Interviewer: The target is molybdenum cofactor biosynthesis protein MoaB, from the TACK group.

Target sequence: MPHETPNVEPVFAVLVTSDSRFEALLEGARYEDESGKLAREALGEAGFRVLGPVLLPNDELTIMGVASYIAERGLANSILIVGGTGASPRDVSSDAVEEMCDRLLPGFGEAFRALTREEDVAKSVLTRATAGTLGDAVIFAVPGNPSAVELAVKRIIAPVIRHLLGELNR

Starting minibinder: MEKLSEDELRERDEEFLELLFEVNEELRKKGKKSGKKKLRKQWYISIANIFEYGDEGDKKFSKRTKKIAKKLEKKLKK

The predicted pose of the binder on its target:
């Protein structure tokens, strides 16, 4: 008989990273949070409990600190960072995941880029979308546009997250 | 230090995300009255305080997370 994987219910926290939206916040302006709202909606439609979204600046240390807090205190076992995965020096979410995680899951980025390539080769080349594990939590960083969020959640994260969390709790 | 029940610890931890949201909303309200540099500094002060609050009690952060929190505090002194 195969070994059984523990049944771990996913709880997501959504973090949105955007310097332009953070600057708007500091100016007292409202901003559209289409991608954060979509992430929450897509995860909720898949049947997962979702916390957030919460807006952060594009600051690697802040992203690492907030994500580590959430994971270590058990507030969520799955963290979705929306934004900061491009090629710009200001895109630091992928760097934060790579630095903070115990192990990287290169298959996530590979799957994301393969699916993105079907629609747009240039977007596939330019994204550094990635995932990793920290303790028994999983952390994903995906591009900030709505179509990328929908792709990552519906085509990759939702189908695999229960099995993945089960594997981390063996 | 008073030992919190599991329910009280859970409520404290759930406050973290609410506190982050509230910090953002409070700064938005001030954004038409104060300069961005001052508000950015206040944001980092608030985040550091939340980390300090979360490090108290029966559950402690790992060495990695404490190191990150200390680095965040150093940004506040500049």

Designer: Every structure and outcome here is a computed prediction, with no experimental confirmation.

Interviewer: Is the binder's R40→D variant worth synthesizing if my goal is tighter binding?

Designer: No, it is predicted to bind far worse. In the binder's second helix, R40 lies against target F22 and L26 and forms a salt bridge with target E23. With aspartate, no reliable binding pose emerges. A short, negative side chain probably gives up that packing while repelling E23. The starting sequence remains the working design.

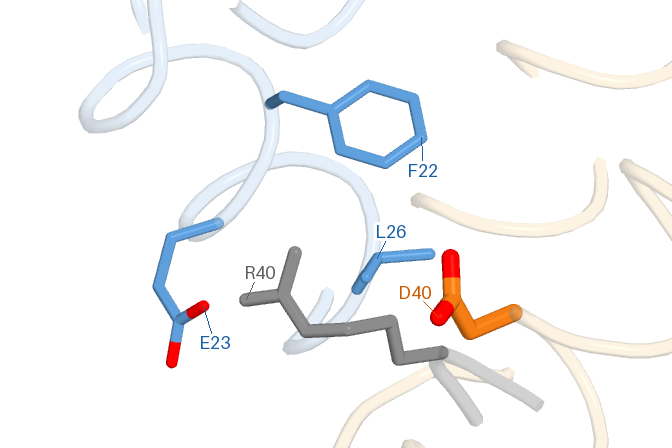
Binder R40→D near target F22, E23 and L26, with the old side chain gray, the new one orange and target residues blue. Each close-up shows one of several predicted models, with close polar atoms joined by dashes; a bond that most other predictions lack is treated as absent in the text.

Interviewer: True or false: a candidate with K36→R and F51→N would outperform the working design.

Designer: False, it is expected to underperform badly. Both positions are in the second helix. Binder K36 pairs with target E23 and E27 and touches L26, while binder F51 covers target G65, V66 and Y69. The candidate cannot be placed on the target with confidence. Arginine keeps the charge and asparagine removes a hydrophobic ring, so I suspect F51→N, but their effects are not separated.

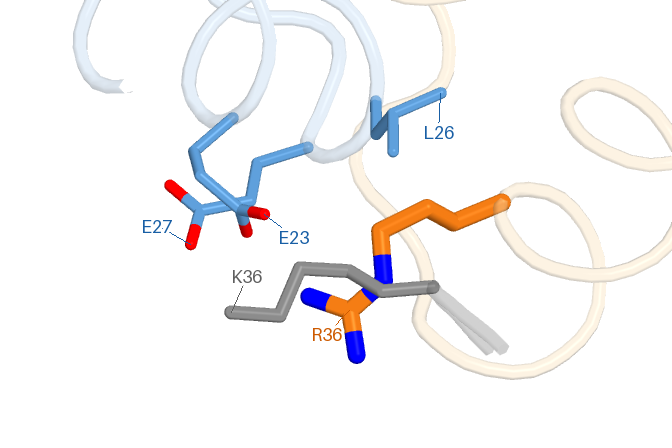
Binder K36→R, laid onto the earlier design's pose, with target E23, L26 and E27.

Interviewer: How would you describe the impact of L72→Y on binding?

Designer: Positive, according to the prediction. In the binder's third helix, L72 touches only target L61. Tyrosine keeps that contact and reaches target T62, adding both packing and a hydrogen bond. Elsewhere, binder D13 gains a hydrogen bond to target Y69, and binder L20 and Y44 settle against target V66 and D59, respectively. A ring with a polar tip plausibly suits the neighbouring leucine and threonine. L72→Y joins the working design.

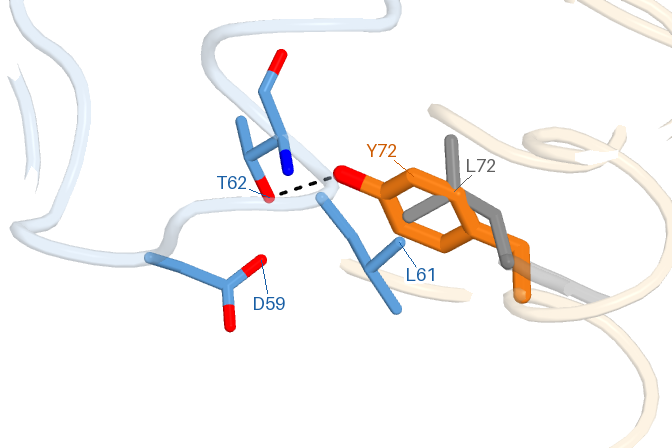
Binder L72→Y with target D59, L61 and T62.

Interviewer: Claim: the candidate with F16→K and K71→E is a better binder than the working design. Agree or disagree?

Designer: Disagree; its modelled binding is worse. F16, in the binder's first helix, nestles among target V66, Y69, I70 and L75, whereas lysine only grazes Y69. In the third helix, binder position 71 touches target L61 with either side chain. Lost hydrophobic packing at 16 looks the likelier cause, though this pair alone cannot establish that.

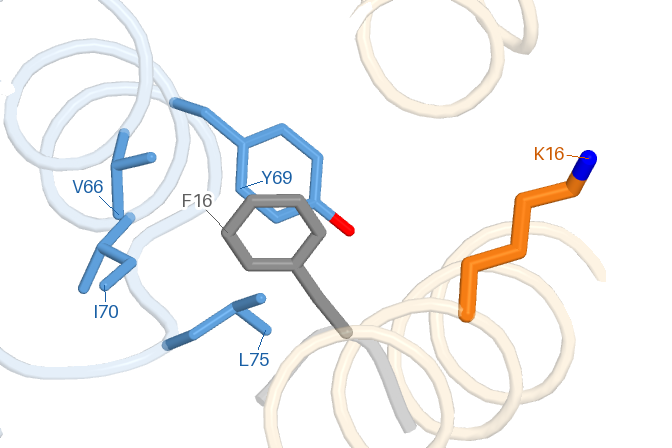
Binder F16→K with target V66, Y69, I70 and L75.

Interviewer: I wonder how K36→L affects the binder's recognition of the target.

Designer: Predicted recognition suffers greatly, and no dependable pose remains. Leucine could in principle lie against target L26, but it cannot replace the lysine's salt bridges to target E23 and E27. I infer that this acidic patch needs a positive partner.

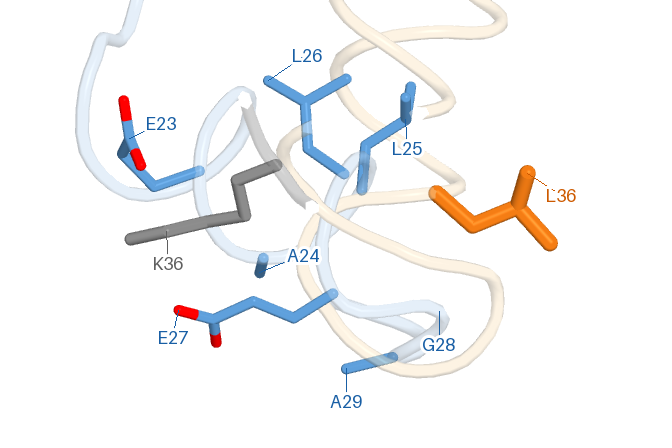
Binder K36→L, laid onto the earlier design's pose, with target residues E23 through A29.

Interviewer: Does Y72→H improve binding to the target?

Designer: No, it makes computed binding worse. Like tyrosine, histidine touches target L61 and T62 and hydrogen-bonds to T62, so the contacts do not explain the drop. The larger, more hydrophobic tyrosine ring may simply fit better. The working design keeps Y72.

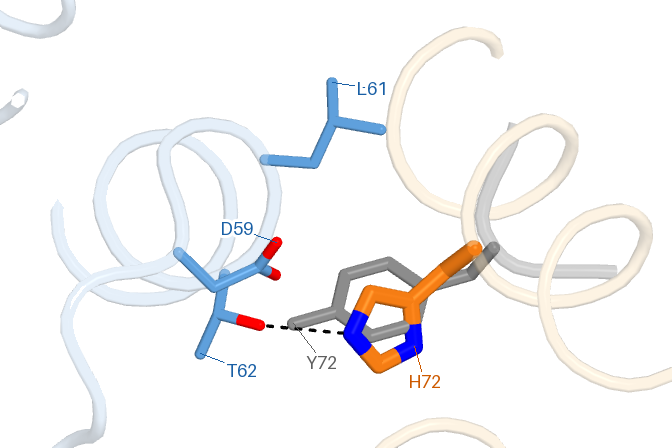
Binder Y72→H with target D59, L61 and T62.

Interviewer: For tighter binding, is a candidate with N24→F and F61→Q worth making?

Designer: No, it is expected to bind far worse. In the first helix, binder N24 touches target L25 and hydrogen-bonds to the backbone of target L55. Binder F61, in the loop before the third helix, rests on target Y69 and R73. The candidate has no convincing pose. Phenylalanine cannot supply that hydrogen bond, and glutamine lacks the flat aromatic face, so either mutation could be responsible.

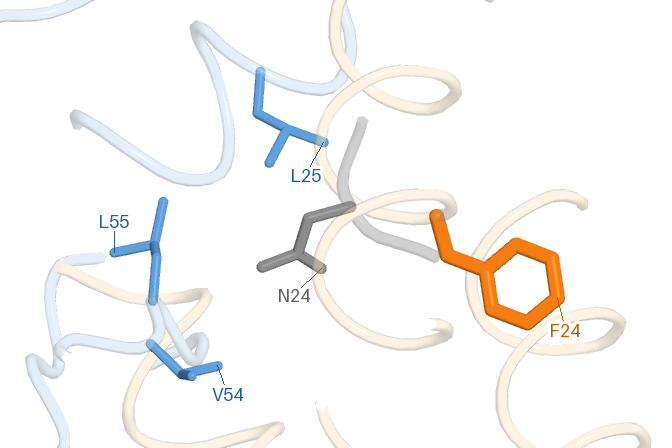
Binder N24→F, laid onto the earlier design's pose, with target L25, V54 and L55.

Interviewer: True or false: the R28→L candidate would outperform the working design.

Designer: False, it falls far behind in the prediction. R28, in the binder's first helix, runs along target L25, G28, A29 and R30. Leucine removes the like-charge encounter with R30 but no longer reaches A29. Farther away, binder D13 loses its hydrogen bond to target Y69 and its contact with R73, and binder F16 loses target V66. The long arginine may help seat the whole helix, outweighing any repulsion.

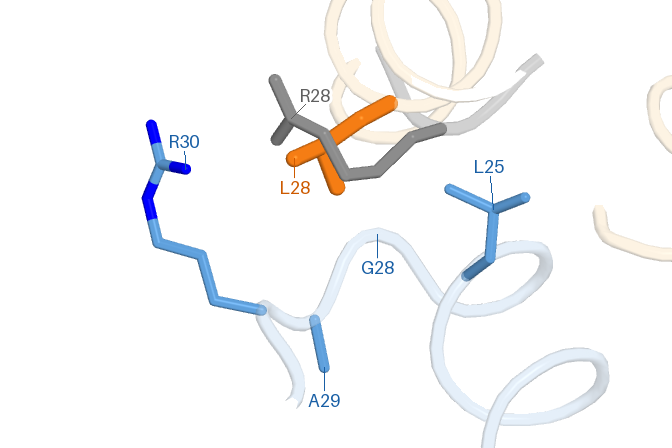
Binder R28→L with target L25, G28, A29 and R30.

Interviewer: What is the impact of F16→K on its own?

Designer: Negative for predicted binding. Lysine again just brushes target Y69 and abandons V66, I70 and L75. Binder L17 picks up target L75, and binder F21 picks up target L51 and G52, but these do not compensate. So this mutation is harmful without K71→E, probably because a charged tip suits that hydrophobic patch poorly.

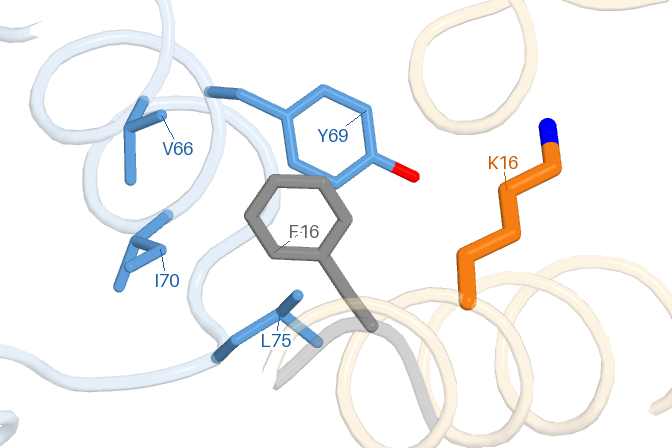
Binder F16→K beside target V66, Y69, I70 and L75.

Interviewer: Claim: K71→I makes a better binder than the working design. Do you agree?

Designer: I disagree; it is modelled to bind worse. Isoleucine still touches target L61, and the losses appear elsewhere: binder R64's salt bridge with target D102, binder K59's backbone hydrogen bond to target R73, and binder Y44's contact with target D59. Isoleucine branches close to the backbone, which might shift how the third helix sits. K71 stays.

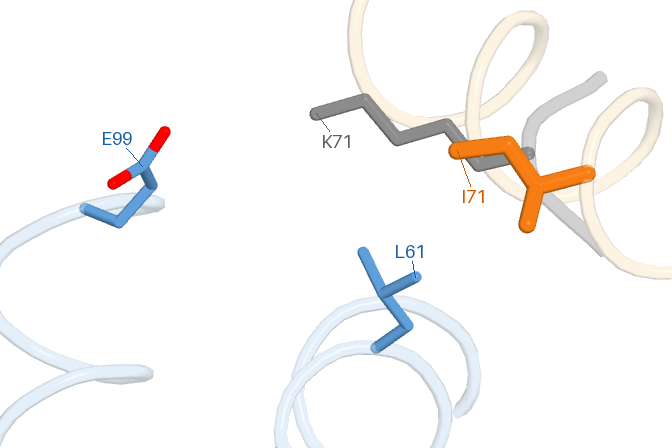
Binder K71→I with target L61 and E99.

Interviewer: Could you help me understand what K75→R does to recognition?

Designer: Recognition is predicted to improve. In the third helix, binder K75 forms a salt bridge with target D59. Arginine preserves it and also leans on target L61. Its longer side chain and broad, flat end probably let it serve the acid and the leucine together. K75→R is carried forward alongside L72→Y.

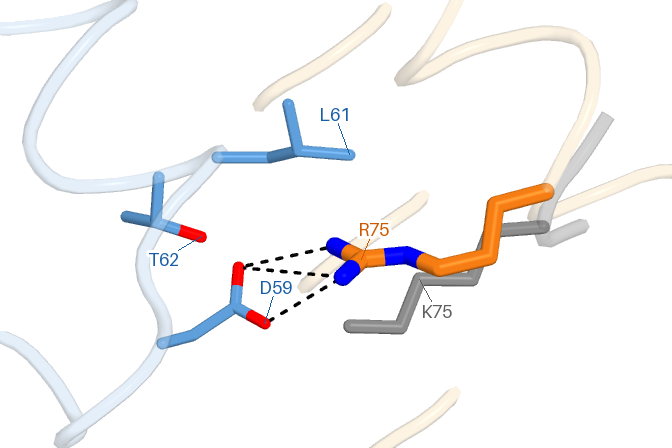
Binder K75→R with target D59, L61 and T62.

Interviewer: Does combining L17→I with K60→W improve binding?

Designer: No, expected binding is far worse. In the first helix, binder L17 contacts target L51 and V54, while isoleucine retains only L51. Binder loop position 60 merely skims target E72 and R73, whether lysine or tryptophan. Backbone hydrogen bonds from binder G54 and K59 to target R73 also disappear, although binder R64 gains one to the backbone of target M100. Poorer helix packing or a disturbed loop could be responsible, and neither mutation is kept.

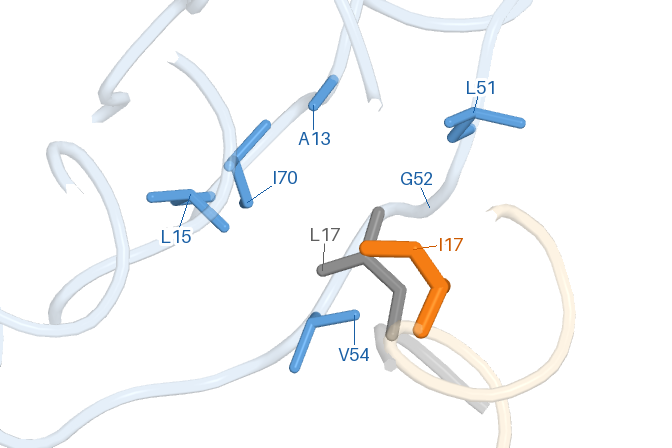
Binder L17→I with target A13, L15, L51, G52, V54 and I70.

Interviewer: Would F21→Y be worth synthesizing for tighter binding?

Designer: Probably not; predicted binding looks unchanged. At this position in the binder's first helix, neither ring makes a lasting contact with the target, so the added hydroxyl apparently finds no partner there. The working design keeps F21.

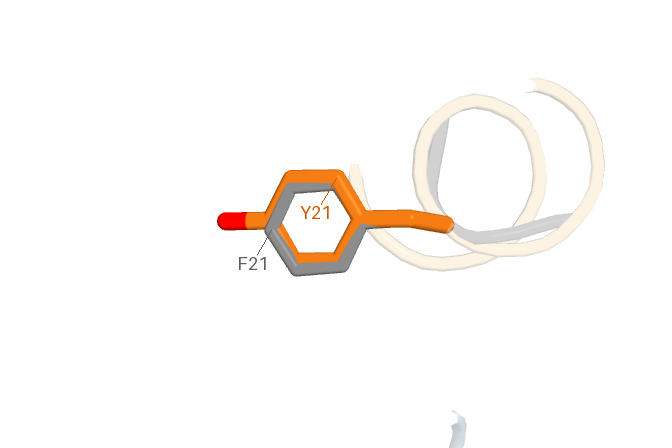
Binder F21→Y, with no target residue close enough to be drawn.

Interviewer: True or false: L17→F with L27→I would outperform the working design.

Designer: True, it is computed to bind better. Binder F17 keeps target L51 and V54 and extends to A13, G52 and I70. Farther along the first helix, binder L27 hardly reaches target L25, whereas I27 sits against target L26. Binder F21 now engages target P53 and V54, though binder L20 loses target V66. The ring at 17 plausibly fills a hydrophobic hollow more fully, but neither mutation can take sole credit. Both enter the working design.

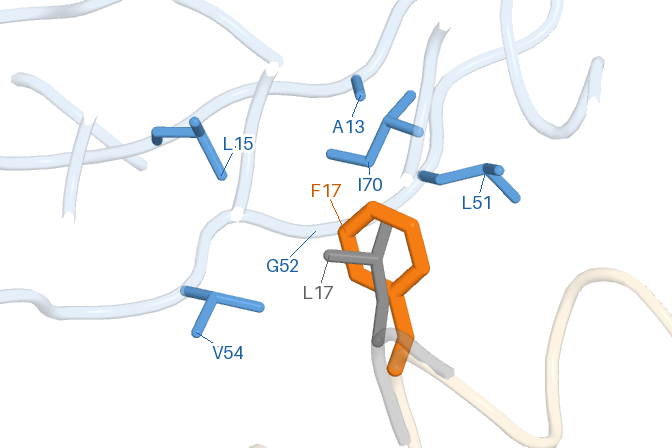
Binder L17→F with target A13, L15, L51, G52, V54 and I70.

Interviewer: How would you describe the impact of D7→E?

Designer: Negligible, as modelled. This position is early in the binder's first helix, where neither acid holds a contact with the target. Binder F17 additionally touches target L15, with no evident benefit, so D7 stays.

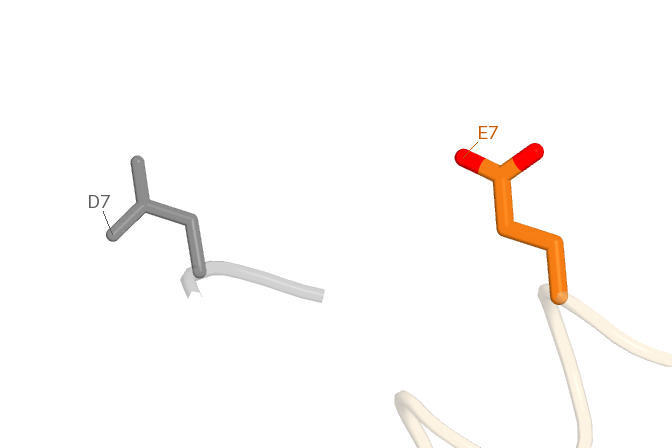
Binder D7→E, with the old binder laid onto the new pose and no target residue close enough to be drawn.

Interviewer: Claim: the candidate with R12→V and Y44→K binds better than the working design. Agree or disagree?

Designer: Disagree; it is predicted to bind far worse. In the first helix, binder R12 has only a glancing contact with target R73, as valine does with target Y69. In the second helix, binder Y44 rests against target D59, while lysine makes no stable contact despite its complementary charge. Losing the ring may be the cause, but R12→V could contribute. Neither is kept.

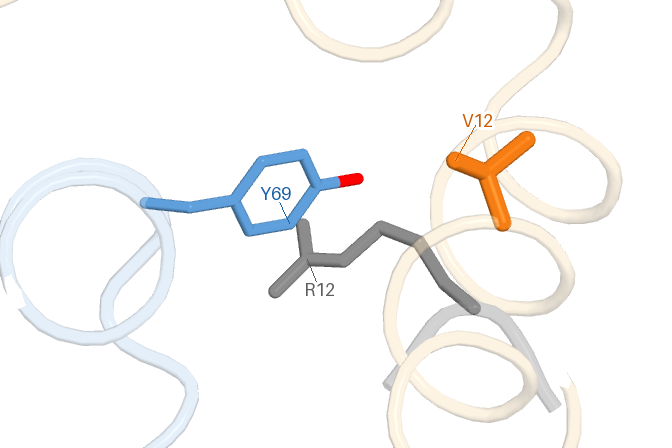
Binder R12→V, with the old binder laid onto the new pose, near target Y69.

Interviewer: Which design comes out best overall?

Designer: The one carrying L17→F, L27→I, L72→Y and K75→R. Its predicted binding is far better than the starting design's, and its interface is modelled with confidence.

Final sequence: MEKLSEDELRERDEEFFELLFEVNEEIRKKGKKSGKKKLRKQWYISIANIFEYGDEGDKKFSKRTKKIAKKYEKRLKK

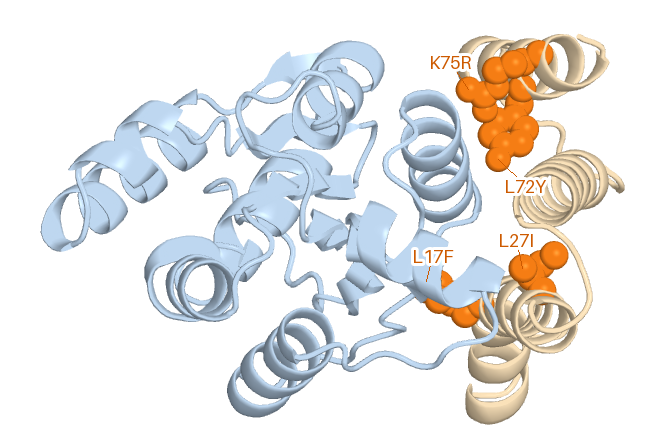
The whole final complex, with the target pale blue, the binder pale orange and side chains that differ from the start as orange spheres.

Interviewer: What does this target want from a binder?

Designer: In the first helix, the predictions favor hydrophobic rings: binder F16 against target V66, Y69, I70 and L75, and binder F17 around target L51 and V54, accompanied by I27 on target L26. They also favor arginine over leucine at binder position 28, despite nearby target R30.

In the second helix, they favor positive side chains at binder 36 and 40, facing the acidic patch of target E23 and E27. In the third, they favor lysine at binder 71, tyrosine at 72 and arginine at 75, gathered around target D59, L61 and T62. The hydrogen bond from binder N24 and the rings of binder Y44, F51 and F61 look worth preserving, though that evidence comes from paired mutations.

The predictions argue against lysine at binder 16, removing or reversing the positive charges facing the acidic patch, isoleucine at 71 and histidine at 72. Conservative swaps at positions that make no contact with the target are expected to offer little.